Sequence changes in a nanobody modelled against CD209 antigen-like protein C

Target, CD209 antigen-like protein C from sharks (Selachii), possibly a single domain: MGLPCPQDGLYYFSSHTASWEEAQRFCKLLNADLVVINSSEEKKYLHVDMKNTCWIGLHDSVEEGKWHWVDGTDYDSTVKFWRSGQPNGNRNENCAAMTSDGEWHDWPCSSRHRLICEKSV

Starting binder, a nanobody of 118 residues: QVQLQESGGGLVQAGGSLRLSCAASGTLFRLYVFGWYRQAPGKERELVAGITSNGKTAYADSVKSRFTISRDNAKNTVYLQMNSLKPEDTAVYYCAALRLTYNSILYWGQGTQVTVSS

Computed backbone of the complex, before any changes:
Amino acid sequence: MGLPCPQDGLYYFSSHTASWEEAQRFCKLLNADLVVINSSEEKKYLHVDMKNTCWIGLHDSVEEGKWHWVDGTDYDSTVKFWRSGQPNGNRNENCAAMTSDGEWHDWPCSSRHRLICEKSV
Amino acid sequence: QVQLQESGGGLVQAGGSLRLSCAASGTLFRLYVFGWYRQAPGKERELVAGITSNGKTAYADSVKSRFTISRDNAKNTVYLQMNSLKPEDTAVYYCAALRLTYNSILYWGQGTQVTVSS
């Protein structure tokens, strides 16, 4: 049965934690990726269902300061929801998570957070 | 609907091995991605390993090369072979079944205790 979806996607909100790399590997088992946030509407939808800081599909681990969405969506053309003063250019914090206030913060990729997987339909 | 029952937990010395089993009842076993998770006291539940219906696997970095997840579709059973156990592996281990749909459904087992003594 088809249900209306604001972004034509399927989401899984984990009740478990993982490092960023582990989280993305898990999402890939579901034929999904860590979530890519394309709009303020999508961010608001995700934030309502969140209870903890969650990894999102955004990283600059290839080149510091050059952020990439895991699905290849162009970062420069998408809306950004960084916490004020973020990203701060810390070379050890190469992965992004959305915190409980709905803003993004960069973290060490080895940090353990819950995760949101998204599968496009 | 899927019901999951873990077994095979227990007390083991560091360096030892255990094999956990997760018996699944209900229909459509082969449509689910299965995983093993663990939760130590005072910590959040964490992914240990996952396996797809066609046998693709993923592991937490902390258990990679020491743990092996497998599934037997004929017996509706998922296994976790745990070798080279460390005290840090002490936790309640849970089996879970997940299918990502528009109403993503996650089923949990009741858990089995693994205690690794030094």

The site combined a helical face of the target (E22, R25, F26, L29, L30) with neighbouring strands (L10, Y12, R114, K119) and loops (H16, T17, R112). The binder's CDR2 lay against target L29, while L98 and L100 of CDR3 covered the hydrophobic patch around target L30. In the framework, binder E44 and E46 formed salt bridges with target R114 and R112, and R45 paired its backbone with that of target T17.

Residues are numbered sequentially along each chain, without an antibody numbering scheme, and every change was made in the binder, on the best design so far. All structures and outcomes were computed, and none was confirmed by experiment.

S104→V in CDR3 was predicted to be strongly beneficial. The serine had only grazed target Y11, whereas the valine packed against target L10 and Y12, and binder L100 gained a backbone hydrogen bond to target K119. A branched, nonpolar side chain probably suited these leucine and aromatic surfaces better than a small hydroxyl did. The change was carried forward.

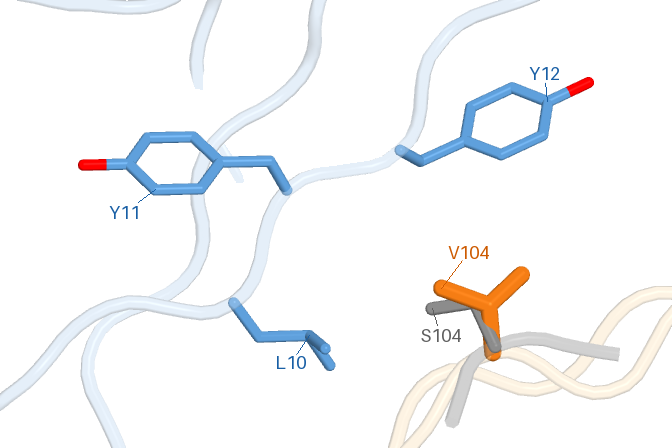
S104→V beside target L10, Y11 and Y12, with the old side chain in gray, the new one in orange and target residues in blue. These views use one predicted model apiece and draw its polar contacts as dashes; the text counts only contacts that most of the models share.

With V33→S + G50→S + K56→P + T101→A, the modelled interface deteriorated sharply. In CDR1, binder V33 had rested on target L29 and L30. In CDR2, K56 had packed against L29 and G50 had brushed it, while T101 in CDR3 had brushed target L10. None of the replacements kept a stable contact, and the binder adopted a different pose. Lost hydrophobic cover over the helix was a plausible cause, although no single change could be blamed. The set was discarded.

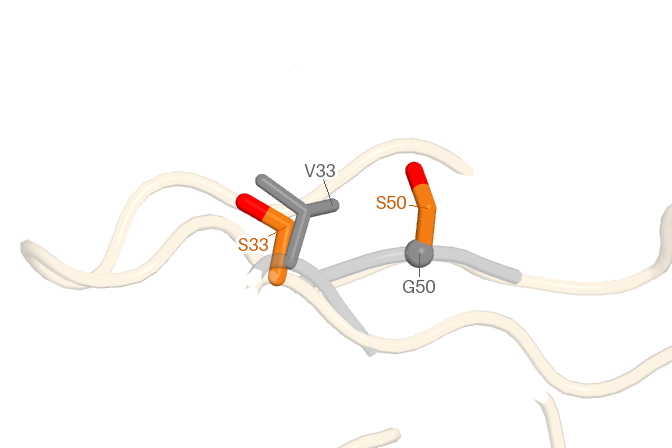
V33→S and G50→S, with the old binder laid onto the new pose and no target residue near enough to draw.

L100→V scored below the best design so far. The leucine had packed against target L10, L30 and K119. The valine kept both leucine contacts and the backbone hydrogen bond to K119, but no longer packed against that lysine. Being one carbon shorter, it apparently could not span the whole patch, and L100 was retained.

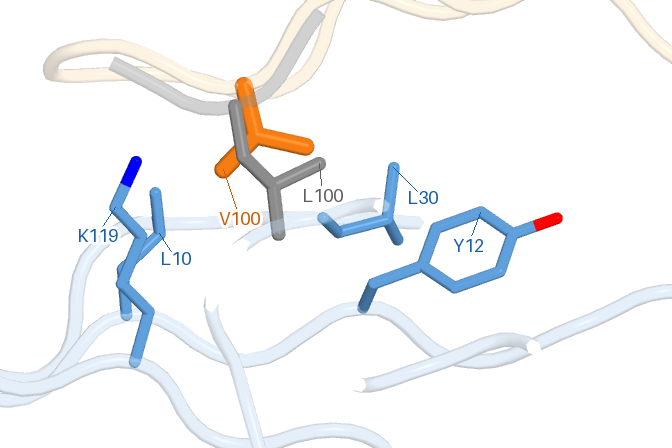
L100→V among target L10, Y12, L30 and K119.

T52→N in CDR2 was predicted to improve binding. Both side chains packed against target L29, but the asparagine also formed a hydrogen bond to its backbone. The amide reaches farther than a threonine hydroxyl, which may have let it add a polar contact without giving up the packing. This candidate became the best design so far.

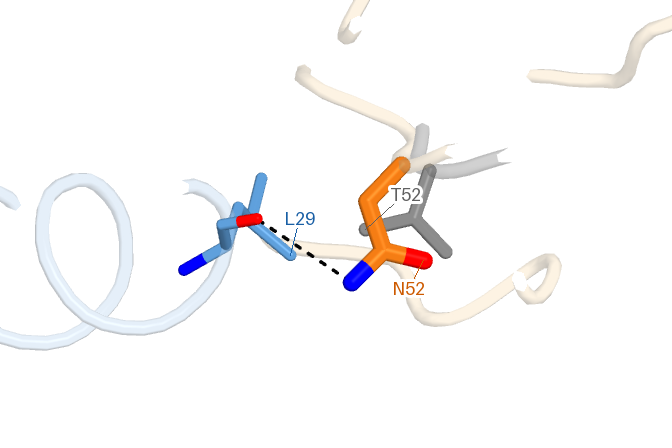
T52→N next to target L29.

L28→T in CDR1 was predicted to be neutral. Neither residue made a lasting contact with the target, so the added polarity had little at the interface to act on. The change was not kept.

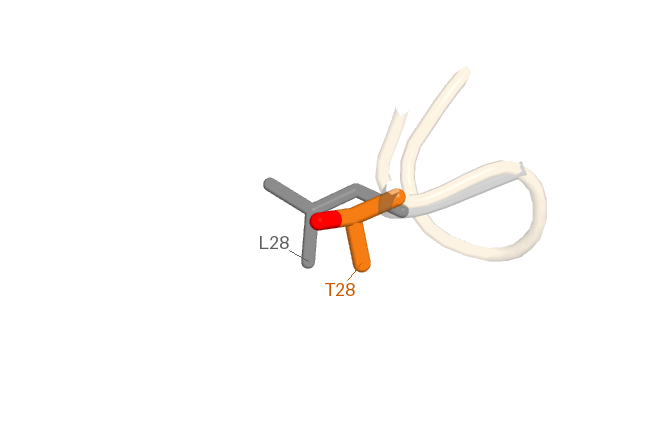
L28→T, with no target residue close enough to be shown.

G50→D made the modelled interaction much weaker. The glycine had sat in slight contact with target L29, and with aspartate in its place no reliable pose was obtained. The new contacts therefore could not be read, but a carboxylate would likely be costly to bury in a confined space beside a leucine. Glycine was retained.

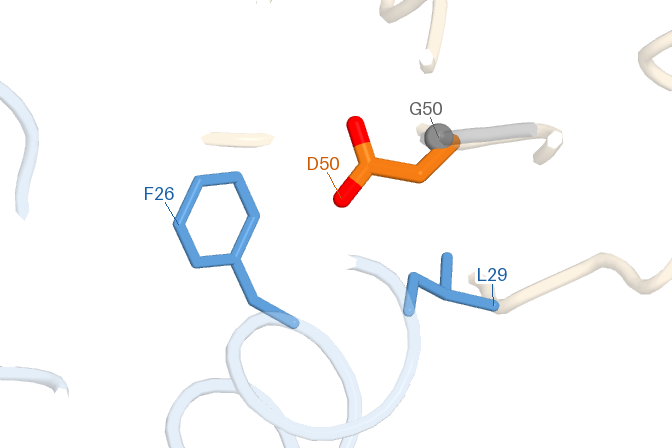
G50→D near target F26 and L29.

N103→R in CDR3 left the modelled interface essentially unchanged. The asparagine had grazed target L10, and the longer, positively charged arginine found no consistent partner. The light contact appeared dispensable, and the change was not adopted.

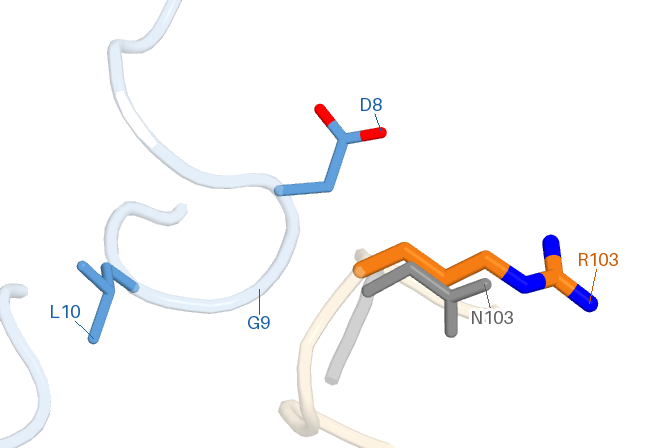
N103→R near target D8, G9 and L10.

G50→L + N52→D + T57→R + L100→I scored far below the best design so far. Binder L50 gained packing against target F26 and L29, and position 57 remained in marginal contact with L29. However, D52 lacked the hydrogen bond to the L29 backbone, and I100 stopped packing against target L10 and K119, keeping L30 and the backbone bond to K119.

Unchanged binder residues suffered too: V33 lost target L29, A58 lost R25, and L47 lost a backbone hydrogen bond with T17. Bulk at position 50 may have pushed the surfaces apart, but the four effects could not be separated. None of the changes was kept.

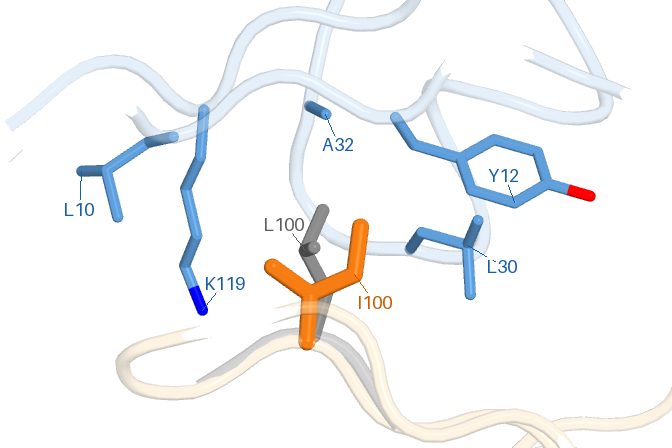
L100→I with target L10, Y12, L30, A32 and K119.

I51→M + N52→D + V104→I + L106→M was predicted to impair binding severely. Position 51 still only brushed target L29, I104 packed against target Y12 as the valine had, and M106 added packing on Y12. The visible loss was again the hydrogen bond from position 52 to the L29 backbone, which a charged aspartate cannot donate to a carbonyl. That made D52 a suspect, although it was never tested alone and the contacts did not fully explain so large a decline. The candidate was dropped.

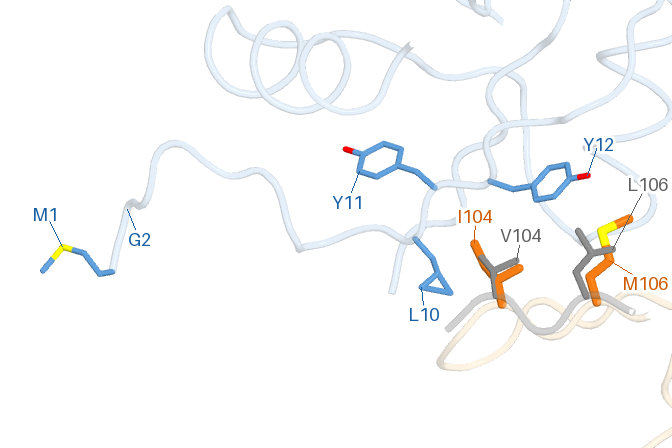
V104→I and L106→M near target L10, Y11 and Y12.

T101→I had no appreciable predicted effect. The threonine had skimmed target L10, and the isoleucine skimmed L10 and K119 without settling against either. Extra hydrophobic surface seemed to offer little at this edge of the site, so T101 stayed.

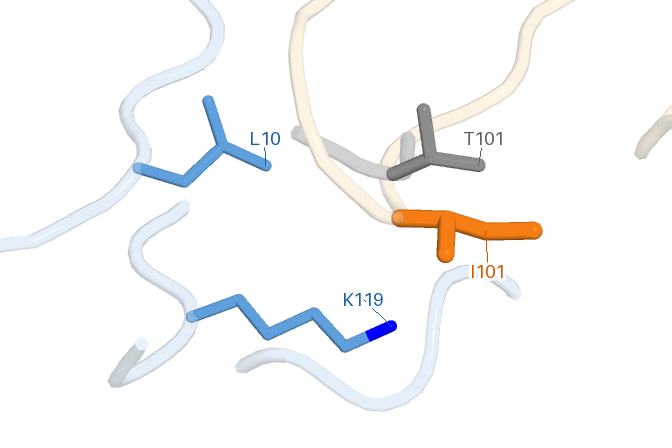
T101→I beside target L10 and K119.

L106→V in CDR3 scored about level with the best design so far. The leucine had made no persistent contact, and the valine came only into glancing contact with target Y12, apparently too little to matter. It was not carried forward.

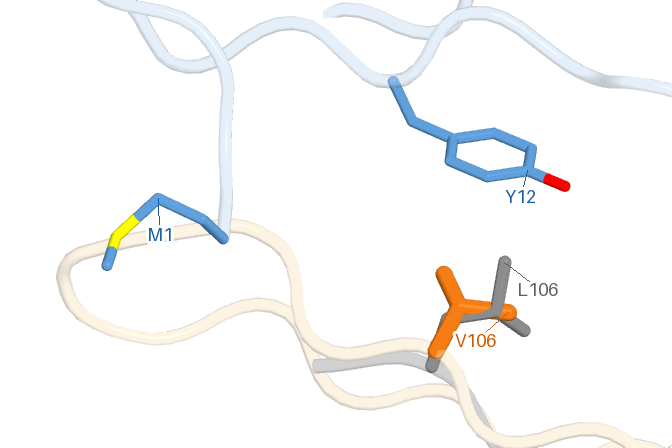
L106→V near target M1 and Y12.

N103→T was predicted to be neutral. A faint contact with target L10 gave way to an equally faint one with G9. Together with the arginine result, this suggested a tolerant, peripheral position, and N103 remained.

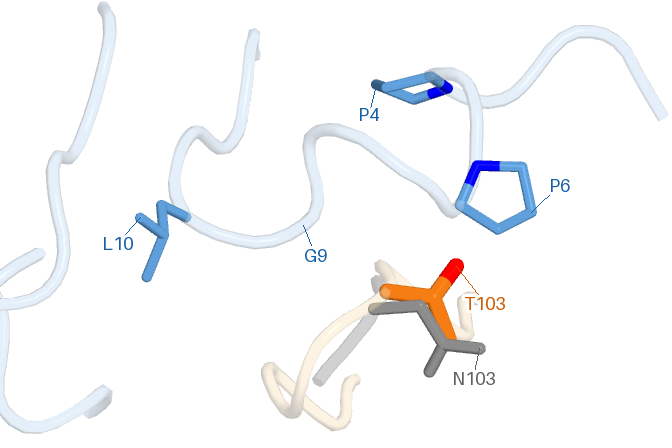
N103→T with target P4, P6, G9 and L10.

With F34→M + N54→D + A58→V + L98→I, the modelled interface improved. Positions 34 in CDR1 and 54 in CDR2 had no regular target contact before or after. Binder A58 had packed against target R25 and L29, and the larger valine extended this to E22 and F26. I98 kept target Y12 and L30 but gave up F26, while binder L47 gained packing on target A18.

There were other losses: binder K56 left target L29, Y59 lost its backbone hydrogen bond to R25, and D61 lost its salt bridge with R25. Broader coverage of the helix by V58 may have outweighed them, but no candidate isolated that change. All four changes were carried forward.

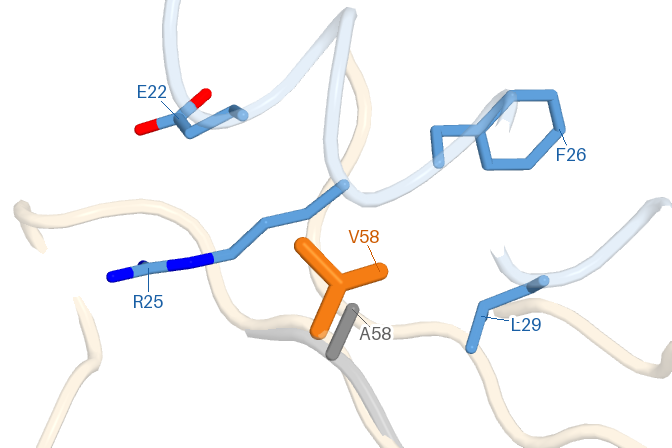
A58→V against target E22, R25, F26 and L29.

G50→E + I51→V + L100→P + V104→L was predicted to be strongly deleterious. Binder G50 and I51 had lightly touched target L29, L100 had packed against L10, L30 and K119, and V104 against L10 and Y12. The candidate gave no dependable pose, so its contacts were unknown. The acid at position 50 recalled G50→D, and proline would both shorten the reach of position 100 and constrain its backbone, so either could have contributed. The set was rejected.

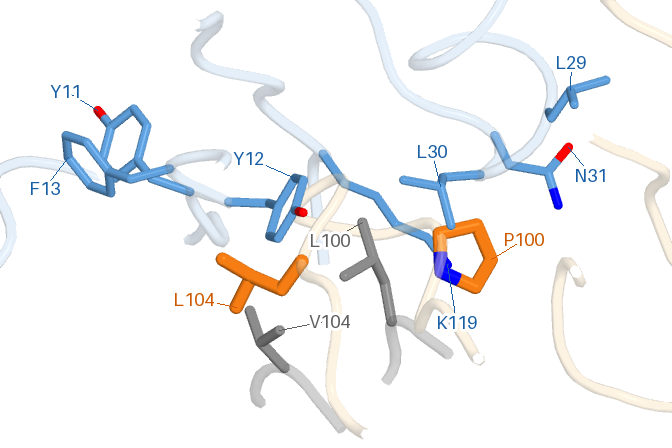
L100→P and V104→L laid onto the earlier design's pose, with target Y11, Y12, L29, L30 and K119 among the residues drawn.

T101→L made the modelled interaction neither noticeably stronger nor weaker. The threonine had been grazing target L10 and V121, and the leucine grazed only L10. As with isoleucine, a larger nonpolar group found no firm packing here, and it was not kept.

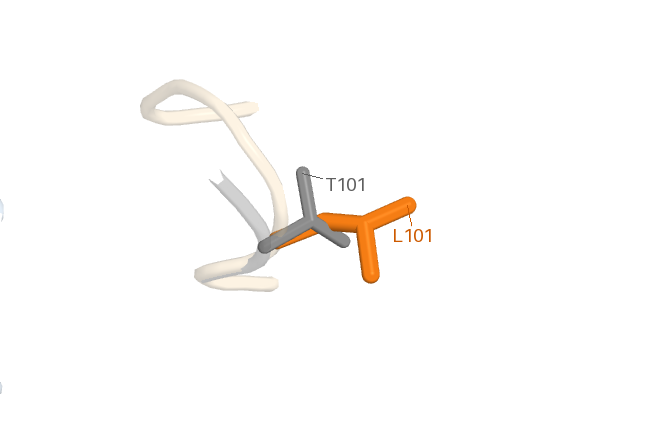
T101→L, with no target residue within drawing range.

T101→S + N103→G + V104→T + L106→I scored below the best design so far. Binder S101 and G103 only brushed target L10, while I106 and the unchanged L100 gained packing on target Y12. T104 kept Y12 and formed a hydrogen bond to the backbone of target Y11, but lost the valine's packing on L10. Trading a methyl for a hydroxyl there may have cost more than the new contacts returned, in line with the earlier preference for valine over serine, although the accompanying changes left this uncertain. The candidate was discarded.

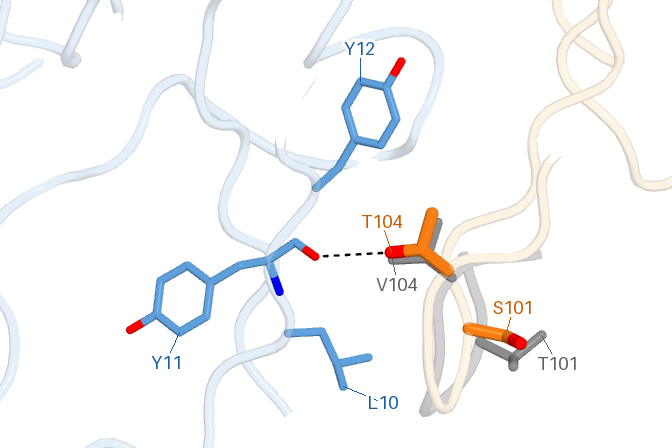
V104→T and T101→S near target L10, Y11 and Y12.

The best design overall carried F34→M + T52→N + N54→D + A58→V + L98→I + S104→V. It scored far above the starting design, and its interface was predicted with confidence.

Final sequence: QVQLQESGGGLVQAGGSLRLSCAASGTLFRLYVMGWYRQAPGKERELVAGINSDGKTVYADSVKSRFTISRDNAKNTVYLQMNSLKPEDTAVYYCAAIRLTYNVILYWGQGTQVTVSS

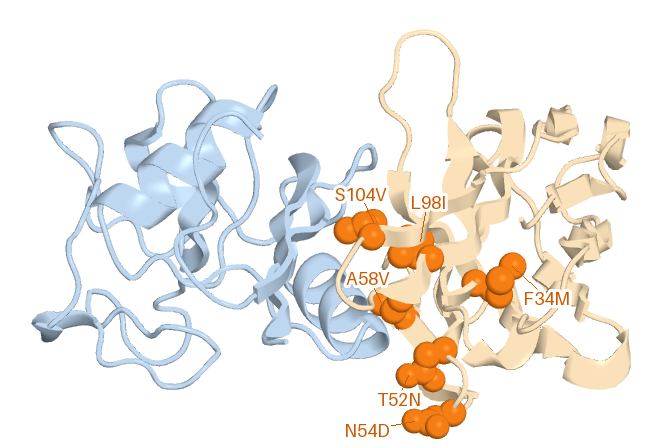
The final complex, with the target in pale blue, the binder in pale orange and the side chains that differ from the start as orange spheres.

On this target, the predictions favored close nonpolar packing over both the strands and the helix. The clearest preferences were valine at binder position 104, against target L10 and Y12, and leucine at 100, long enough to span target L10, L30 and K119. Binder V33, V58 and I98 completed the cover, with less direct evidence for each. Asparagine was favored over threonine at 52, although its hydrogen bond to target L29 did not persist in the final model. The framework salt bridges from E44 and E46 to target R114 and R112, and the backbone pairing with target T17, were present in both the starting and final models but were not tested directly.

The predictions argued for keeping glycine at binder position 50, since every candidate that replaced it fared much worse, though only aspartate was tried alone. They also disfavored a shorter side chain at 100 and, less certainly, aspartate at 52 and polar residues at 33 and 104. Single changes at binder positions 28, 101, 103 and 106, which made little or no contact with the target, offered no predicted gain.